# Side-chain swaps in a nanobody against a Flavipsychrobacter sorting domain

Target, the secretion system C-terminal sorting domain-containing protein of Flavipsychrobacter stenotrophus (possibly one domain of it): MNDVTIIPNPAHNIISVQVTNSNTNGTVELINTIGQLVGKQAISSGTTSMDISALPTGLYIAVVHVNGAMVVKKVQKL

Starting nanobody (VHH): QVQLVETGGGLVQPGGSLRLSCTASGFTGPIIFATWYRQAPGKQRELVAVIMIAGGSTNYTDSVRGRFTISRDNTKNMVYLQMNSLKPEDTAVYYCNVNLGDSWGQGTQVTVSS

Backbone model:
Amino acid sequence: MNDVTIIPNPAHNIISVQVTNSNTNGTVELINTIGQLVGKQAISSGTTSMDISALPTGLYIAVVHVNGAMVVKKVQKL
Amino acid sequence: QVQLVETGGGLVQPGGSLRLSCTASGFTGPIIFATWYRQAPGKQRELVAVIMIAGGSTNYTDSVRGRFTISRDNTKNMVYLQMNSLKPEDTAVYYCNVNLGDSWGQGTQVTVSS
């Protein structure tokens, strides 16, 4: 079971992707509302930070792959 | 009020195929993305597939990649899950969801057994 938390939400500049299992095999992809990939980063154990300061204000979808599972979260950029 | 209706489930043998349908109604804004989840008895609901509506991009959990295909009908508020090469471990109630909303349908039962 993979609990994924993204904080803060809403966010200004940085989001932290937190995974409750420790593992090093994962990615987070950030996608805008028209399906374009706007960020991608490997997930390390514990917490991974993404800098979103350059993204326009709006809604984004985070697609998190970890341990063969997938989790999707809404992220509001301020 | 958002309402979701899942159909298309049934009993099939291993290696068989089913196509699930999801009808969504009651939205006041755009549907941006859609998801399919499944829940086996005694287990937590797990995400299976996602589609971004505007761009059509898709993603899947590893256990179904290459076997399941999520799609939508651009002329209707309908989302589909084509399930091929079904295995007993795919047995579950399948639910659709839109925009990660709090509304859930009753789901549709898929049973794969020899």
């Amino acid at each position: 079971m993979n609990d994924v938390t993204i904080i803060p939400n809403p966010a200004h500049n940085i989001i932290s992707v937190q995974v409750t299992n420790s593992n090093t095999n994962g990615t987070v992809e950030l996608i805008n509302t028209i399906g374009q990939l706007v960020g991608k980063q490997a997930i390390s154990s514990g917490t991974t930070s993404m800098d979103i300061s350059a993204l326009p204000t709006g809604l984004y979808i985070a697609v998190v792959h970890v341990n063969g599972a997938m989790v999707v979260k809404k992220v509001q950029k301020l | 009020q958002v309402q979701l209706v899942e159909t298309g489930g049934g009993l099939v043998q291993p290696g068989g195929s089913l196509r699930l349908s999801c009808t969504a109604s009651g939205f006041t804004g755009p549907i941006i993305f859609a998801t399919w989840y499944r829940q086996a008895p005694g287990k937590q609901r797990e995400l299976v597939a996602v589609i971004m509506i505007a761009g059509g991009s898709t993603n899947y959990t590893d256990s179904v990649r290459g076997r399941f295909t999520i799609s939508r009908d651009n002329t209707k508020n309908m989302v589909y899950l084509q399930m091929n090469s079904l295995k007993p471990e795919d047995t579950a109630v399948y639910y659709c969801n839109v925009n990660l909303g709090d509304s859930w349908g009753q789901g549709t039962q898929v049973t794969v057994s020899s």

The site is largely hydrophobic. Target strands present I31, I61, V63, M70 and V72, along with polar E29, H65, K73 and K74, while loops supply T33, I34, G35, L37 and G68. The nanobody meets this surface with its framework and all three binding loops, CDR1 to CDR3. Numbering runs sequentially along each chain and follows no antibody scheme.

All structures and binding changes here are computed, not measured. Each variant is built on and compared with the working design, the best one so far.

## M52Y and N59T

What comes of swapping two CDR2 residues, M52Y and N59T?

Prediction: The variant underperforms in silico and is dropped. Binder M52 lies against target I31, G35 and I61; tyrosine keeps I31 and reaches V63 but leaves the others. Binder T59 retains the hydrogen bond to target H65, with less packing around it. Either swap could be responsible.

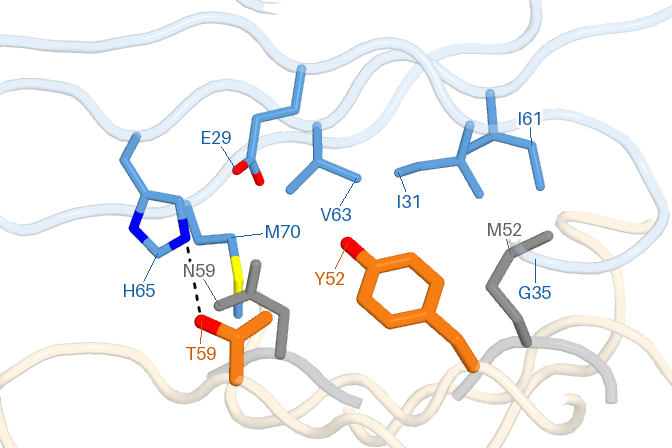
M52Y and N59T near target I31, I61, V63 and H65, with old side chains gray, new ones orange and target residues blue. Each close-up shows one of several predicted models, with close polar atoms joined by dashes; some don't hold up in repeat predictions, and the text doesn't count them.

## I32L, F33Y and V50T

How do I32L and F33Y in CDR1 fare alongside V50T in CDR2?

Prediction: They underperform badly in silico and are discarded. The original residues cover target T33, I61, M70, V72 and K74. The variant has no reliably modelled pose, so contacts cannot explain the loss.

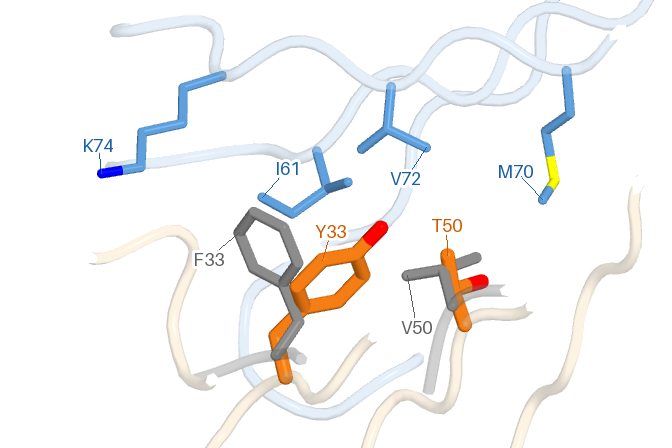
F33Y and V50T with target I61, M70, V72 and K74.

## V50S

What does V50S in CDR2 do on its own?

Prediction: Serine underperforms in silico, so valine stays. Binder V50 rests on target M70 and V72, whereas serine only grazes M70. A small polar side chain probably covers that greasy methionine poorly.

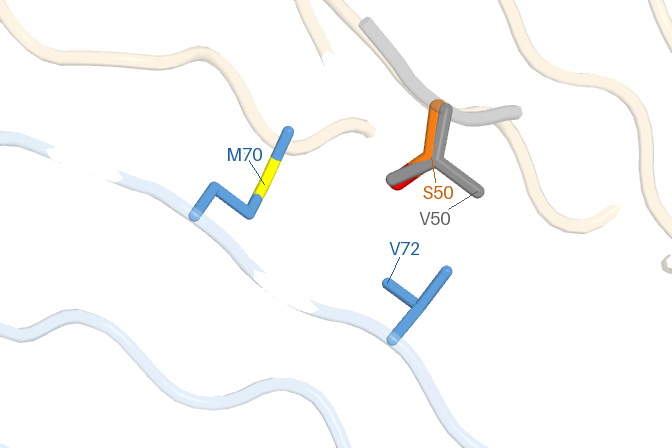
V50S beside target M70 and V72.

## L100P

How does CDR3 respond to L100P?

Prediction: This swap underperforms by a wide margin in silico and is rejected. Binder L100 lies along target V72, K73 and K74, but proline makes no lasting contact. Binder T61 also loses its hydrogen bond to target G68, settling against A69 and M70. Proline's rigid ring may distort CDR3 and shift the nanobody.

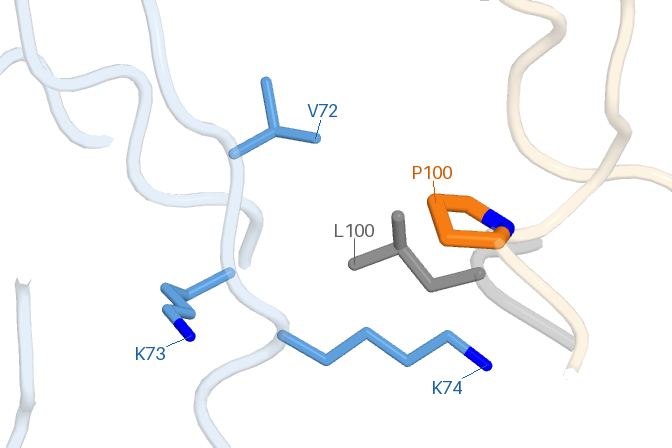
L100P beside target V72, K73 and K74.

## V50L, N59E and N99Y

What if V50L and N59E in CDR2 join N99Y in CDR3?

Prediction: In silico, the combination underperforms heavily, and the starting sequence remains the working design. Before the swaps, binder V50 touches target M70, while binder N59 and the N99 backbone hydrogen-bond to target H65 and K74, respectively. The new pose is too uncertain to show what replaces these contacts.

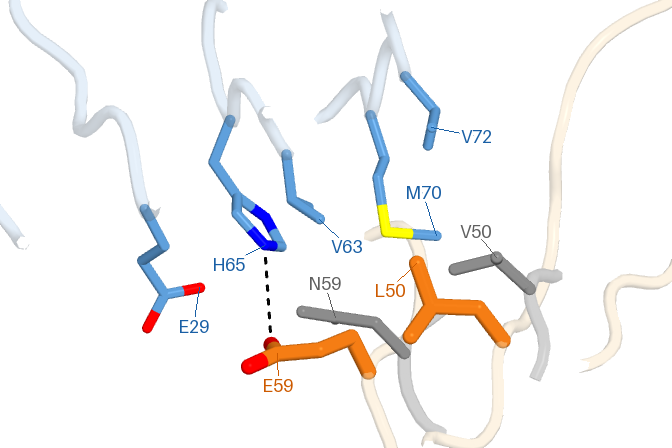
N59E and V50L with target E29, V63, H65, M70 and V72.

## M52F and A54W

What follows from two aromatic swaps in CDR2, M52F and A54W?

Prediction: The pair outperforms in silico and enters the working design. Binder F52 keeps methionine's contacts with target I31, G35 and I61 and adds V63. Binder W54 sits on target I34, as alanine does, and binder V50 lets go of target V72. A nonpolar ring at 52 plausibly fills the hydrophobic patch better, though neither swap is tested alone.

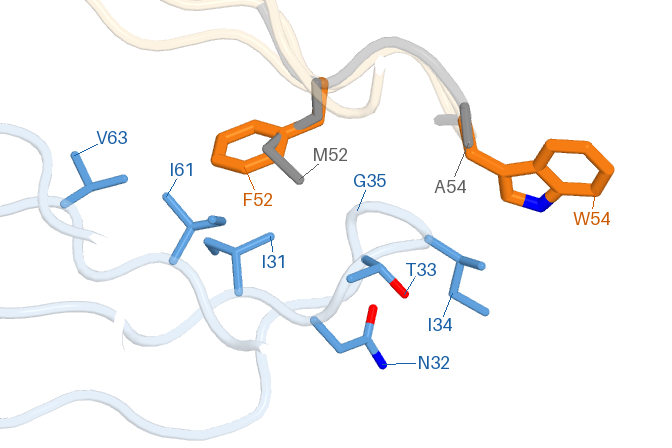
M52F and A54W among target I31, I34, G35, I61 and V63.

## F52Y and G55F

How does the nanobody fare with F52Y and G55F in CDR2?

Prediction: It underperforms sharply in silico, and neither swap is kept. Binder Y52 gains a hydrogen bond to target E29 but gives up G35 and I61. Binder F55 finds no stable partner, where glycine brushes target I34. The hydroxyl may draw the ring off its patch, or bulk at 55 may disturb the loop.

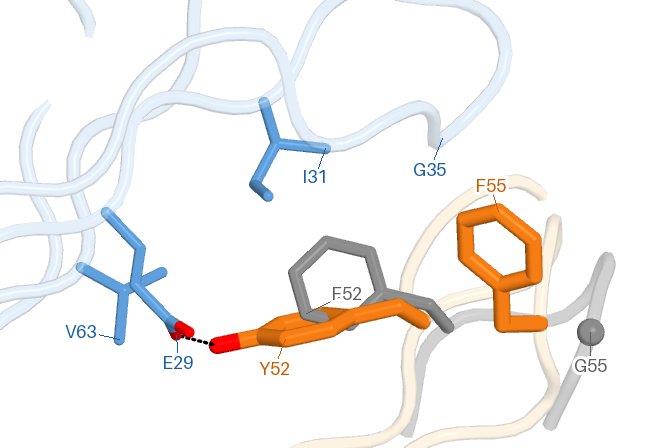
F52Y and G55F near target E29, I31, G35 and V63, with the old binder laid onto the new pose.

## F33Y

What happens when F33Y alone adds a hydroxyl to CDR1?

Prediction: Tyrosine greatly underperforms in silico, so phenylalanine remains. In the working design, binder F33 contacts target I61 and V72; tyrosine holds only I61. That small difference hardly accounts for the result, and the cost may lie in placing a polar group against a nonpolar surface.

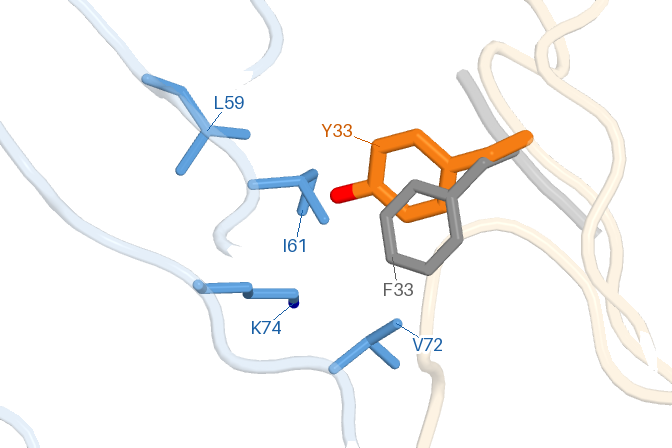
F33Y with target L59, I61, V72 and K74.

## S57D

What does a negative charge in CDR2, S57D, bring?

Prediction: The variant underperforms severely in silico and is set aside. Serine and aspartate both just skim target G35, so the contacts offer no explanation. Repulsion from target E29, or the cost of stripping water from a carboxylate, might contribute.

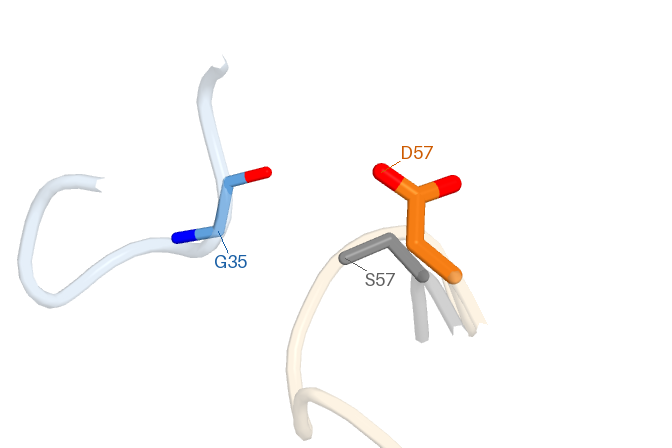
S57D beside target G35.

## F52V and S57G

What is the effect of two smaller residues in CDR2, F52V and S57G?

Prediction: This variant underperforms by a long way in silico, leaving the working design as it is. Binder F52 spans target I31, G35, I61 and V63, of which valine reaches only G35. Binder G57 loses serine's light touch on that same glycine, although binder V50 regains target V72. Uncovering the hydrophobic patch is the likelier cause, but a more flexible backbone at 57 could add to it.

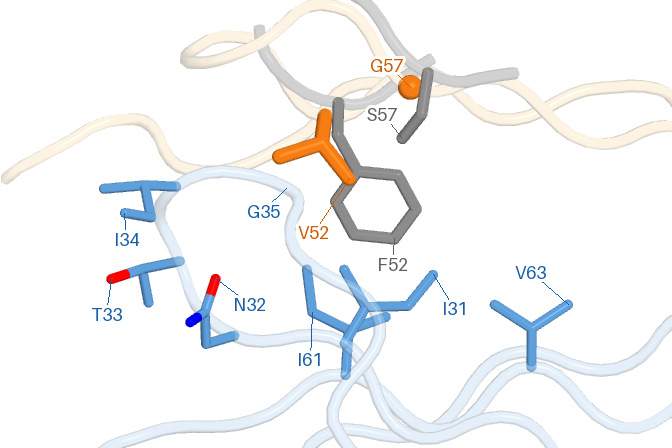
F52V and S57G with target I31, G35, I61 and V63.

## G55S

Does G55S in CDR2 make a difference?

Prediction: Serine outperforms glycine in silico and is carried forward. Binder G55 only brushes target I34, whereas S55 nestles against target G35 and hydrogen-bonds to its backbone. A small polar residue seems suited here because the target's glycine leaves that backbone accessible.

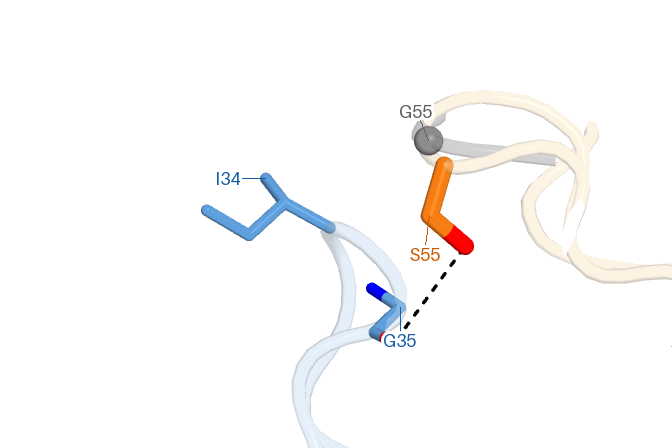
G55S beside target I34 and G35.

## W54R, S57R and D102E

How do W54R and S57R in CDR2 perform together with D102E in CDR3?

Prediction: The variant outperforms in silico, and all three swaps join the working design. Binder R57 stretches across target I31 and L37, where serine merely skims target G35. Binder R54 takes over tryptophan's contact with target I34, and neither acidic residue at binder position 102 engages the target steadily. The carbon stem of arginine can lie on nonpolar residues while its charged tip stays in water, so the added reach at 57 is a plausible source of the gain. The swaps arrive together, however, and their effects cannot be separated.

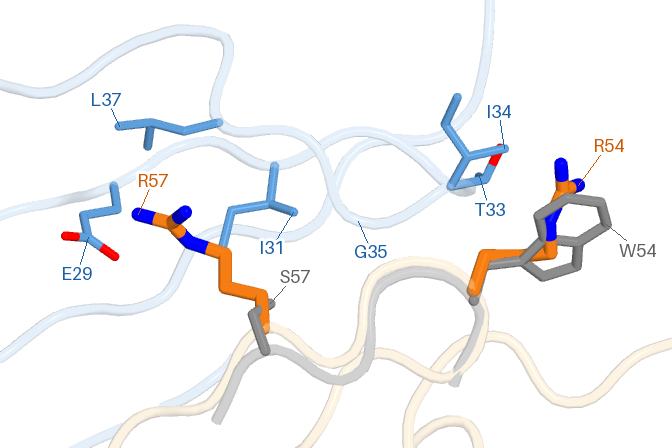
S57R and W54R near target E29, I31, I34, G35 and L37.

## F52Q and N59K

Where do F52Q and N59K in CDR2 take the design?

Prediction: Together they underperform drastically in silico, and both are abandoned. Binder Q52 stays on target I31 and G35 but loses I61 and V63. Binder K59 turns asparagine's hydrogen bond with target E29 into a salt bridge and leaves target H65, which now bonds to binder D62. Nearby, binder S55 loses its hydrogen bond to target G35, and binder R57 comes off target I31 and L37. The new polar contacts apparently cannot repay this loosening of CDR2, whichever swap causes it.

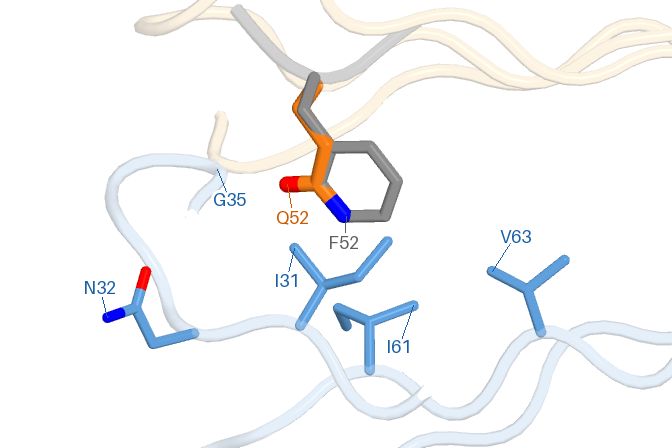
F52Q among target I31, G35, I61 and V63.

## F33M

How does methionine compare with phenylalanine in the CDR1 swap F33M?

Prediction: The two perform about equally in silico, and F33 stays in the working design. Binder M33 keeps target I61 and loses V72, just as tyrosine does at this position. Since methionine pays no clear price for that, tyrosine's trouble probably comes from its hydroxyl rather than the missing contact. A sizeable nonpolar side chain seems sufficient, with or without a ring.

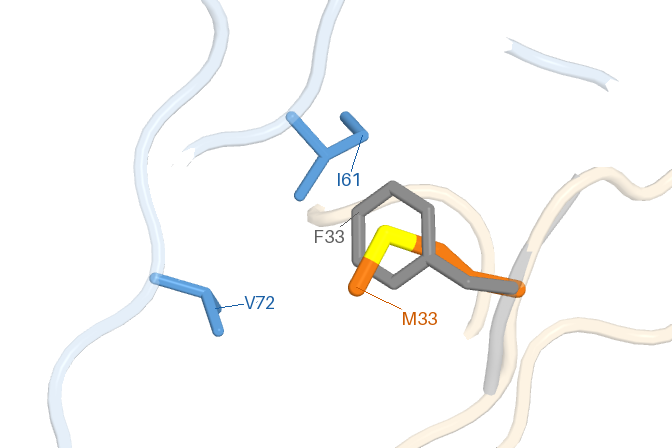
F33M beside target I61 and V72.

## L100V

What does shortening a CDR3 side chain with L100V do?

Prediction: Valine roughly ties with leucine in silico and is not adopted. Binder L100 rests along target V72, K73 and K74, while valine only grazes V72 and K74. Close packing here therefore appears dispensable, which supports the idea that proline does its harm through the backbone.

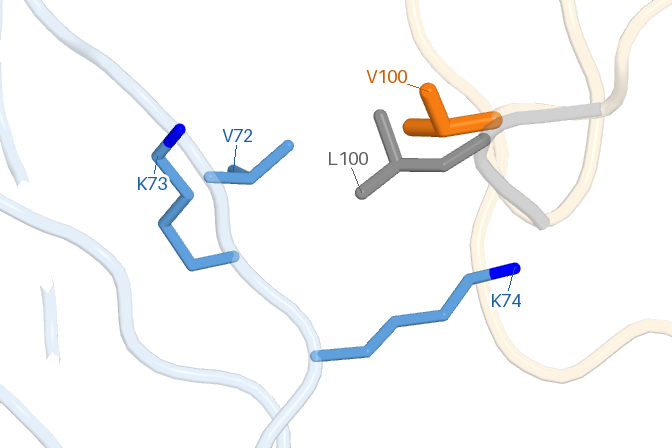
L100V beside target V72, K73 and K74.

## I32V, F33V and R57F

What results when I32V and F33V in CDR1 accompany R57F in CDR2?

Prediction: The trio underperforms in silico and is left behind. Binder V32 still touches target T33, but binder V33 loses phenylalanine's hold on target I61 and V72. Binder F57 keeps target I31 without reaching L37, and binder L100 picks up target I61. Valine may simply be too short for position 33, though the loss of arginine's length or charge at 57 could also matter.

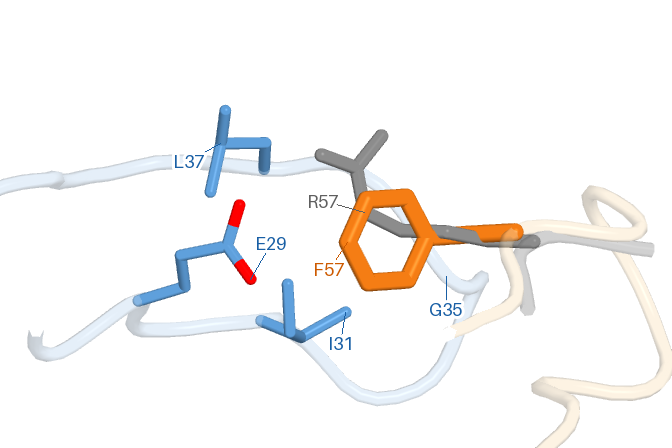
R57F near target E29, I31, G35 and L37.

## R54A and N99D

How does R54A in CDR2 combine with N99D in CDR3?

Prediction: In silico the variant is about level with the working design, which keeps R54 and N99. Binder A54 touches target I34 as arginine does. The hydrogen bond from binder position 99 to target K74 also survives, as might be expected of a bond made by the binder's backbone. Neither original side chain seems essential, unless the two swaps offset each other.

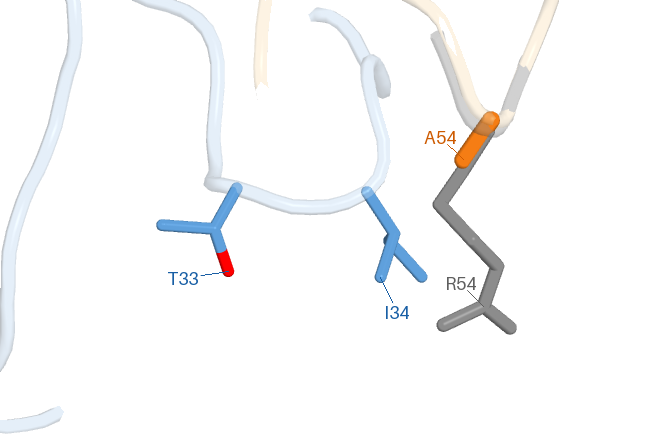
R54A beside target T33 and I34.

## R54K

What comes of trading one positive side chain for another in CDR2, R54K?

Prediction: Lysine neither outperforms nor underperforms appreciably in silico, so arginine is retained. Both lie against target I34, although with lysine present binder R57 loses target L37. Alanine, tryptophan, arginine and lysine all reach target I34 from binder position 54, which suggests a tolerant spot.

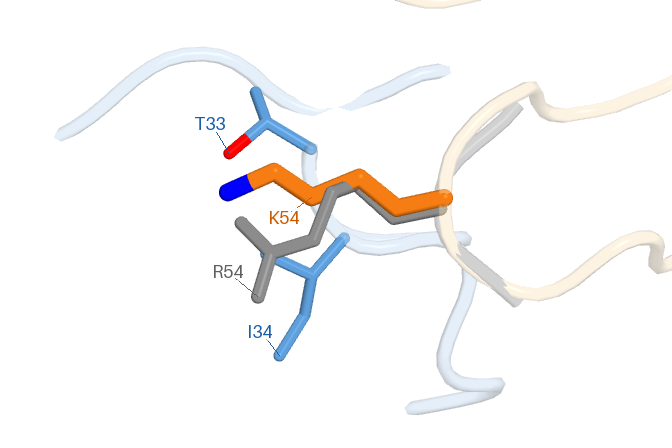
R54K beside target T33 and I34.

## The final design

The best design overall is the variant that adds W54R, S57R and D102E. Relative to the start it carries M52F, A54R, G55S, S57R and D102E. It far outperforms the starting nanobody in silico, and its interface is modelled with confidence.

Final nanobody: QVQLVETGGGLVQPGGSLRLSCTASGFTGPIIFATWYRQAPGKQRELVAVIFIRSGRTNYTDSVRGRFTISRDNTKNMVYLQMNSLKPEDTAVYYCNVNLGESWGQGTQVTVSS

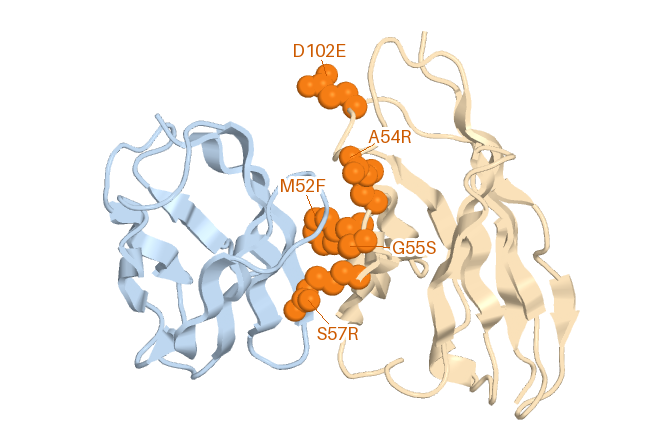
The whole final complex, with the target pale blue, the binder pale orange and side chains that differ from the start as orange spheres.

## What does this target want from a binder?

The predictions favor nonpolar cover over the target's hydrophobic strands. Binder F52 spans target I31, G35, I61 and V63, and variants with tyrosine, valine or glutamine there all underperform, though each carries another swap. Binder position 33 does equally well with phenylalanine or methionine against target I61, and position 50 prefers valine to serine against target M70.

Around that core, the predictions favor serine at binder position 55, bonded to the backbone of target G35, and probably a long side chain such as arginine at 57, across target I31 and L37. Binder N59 bonds to target E29 and lies on V63, H65 and M70; its replacements appear only in combinations, all of which underperform. The framework contributes too, with binder L47 on target M70 to V72 and binder T61 and D62 bonded to the backbone of target G68, though no swap probes these. Binder position 54 looks permissive, position 100 accepts valine, and position 99 appears to accept aspartate.

The swaps that the predictions most clearly disfavor, each tested alone, are tyrosine at binder position 33, serine at 50, aspartate at 57 and proline at 100. They also argue against giving up hydrophobic cover for a polar bond, since both variants that gain a hydrogen bond or salt bridge to target E29 while losing contacts at binder position 52 underperform heavily.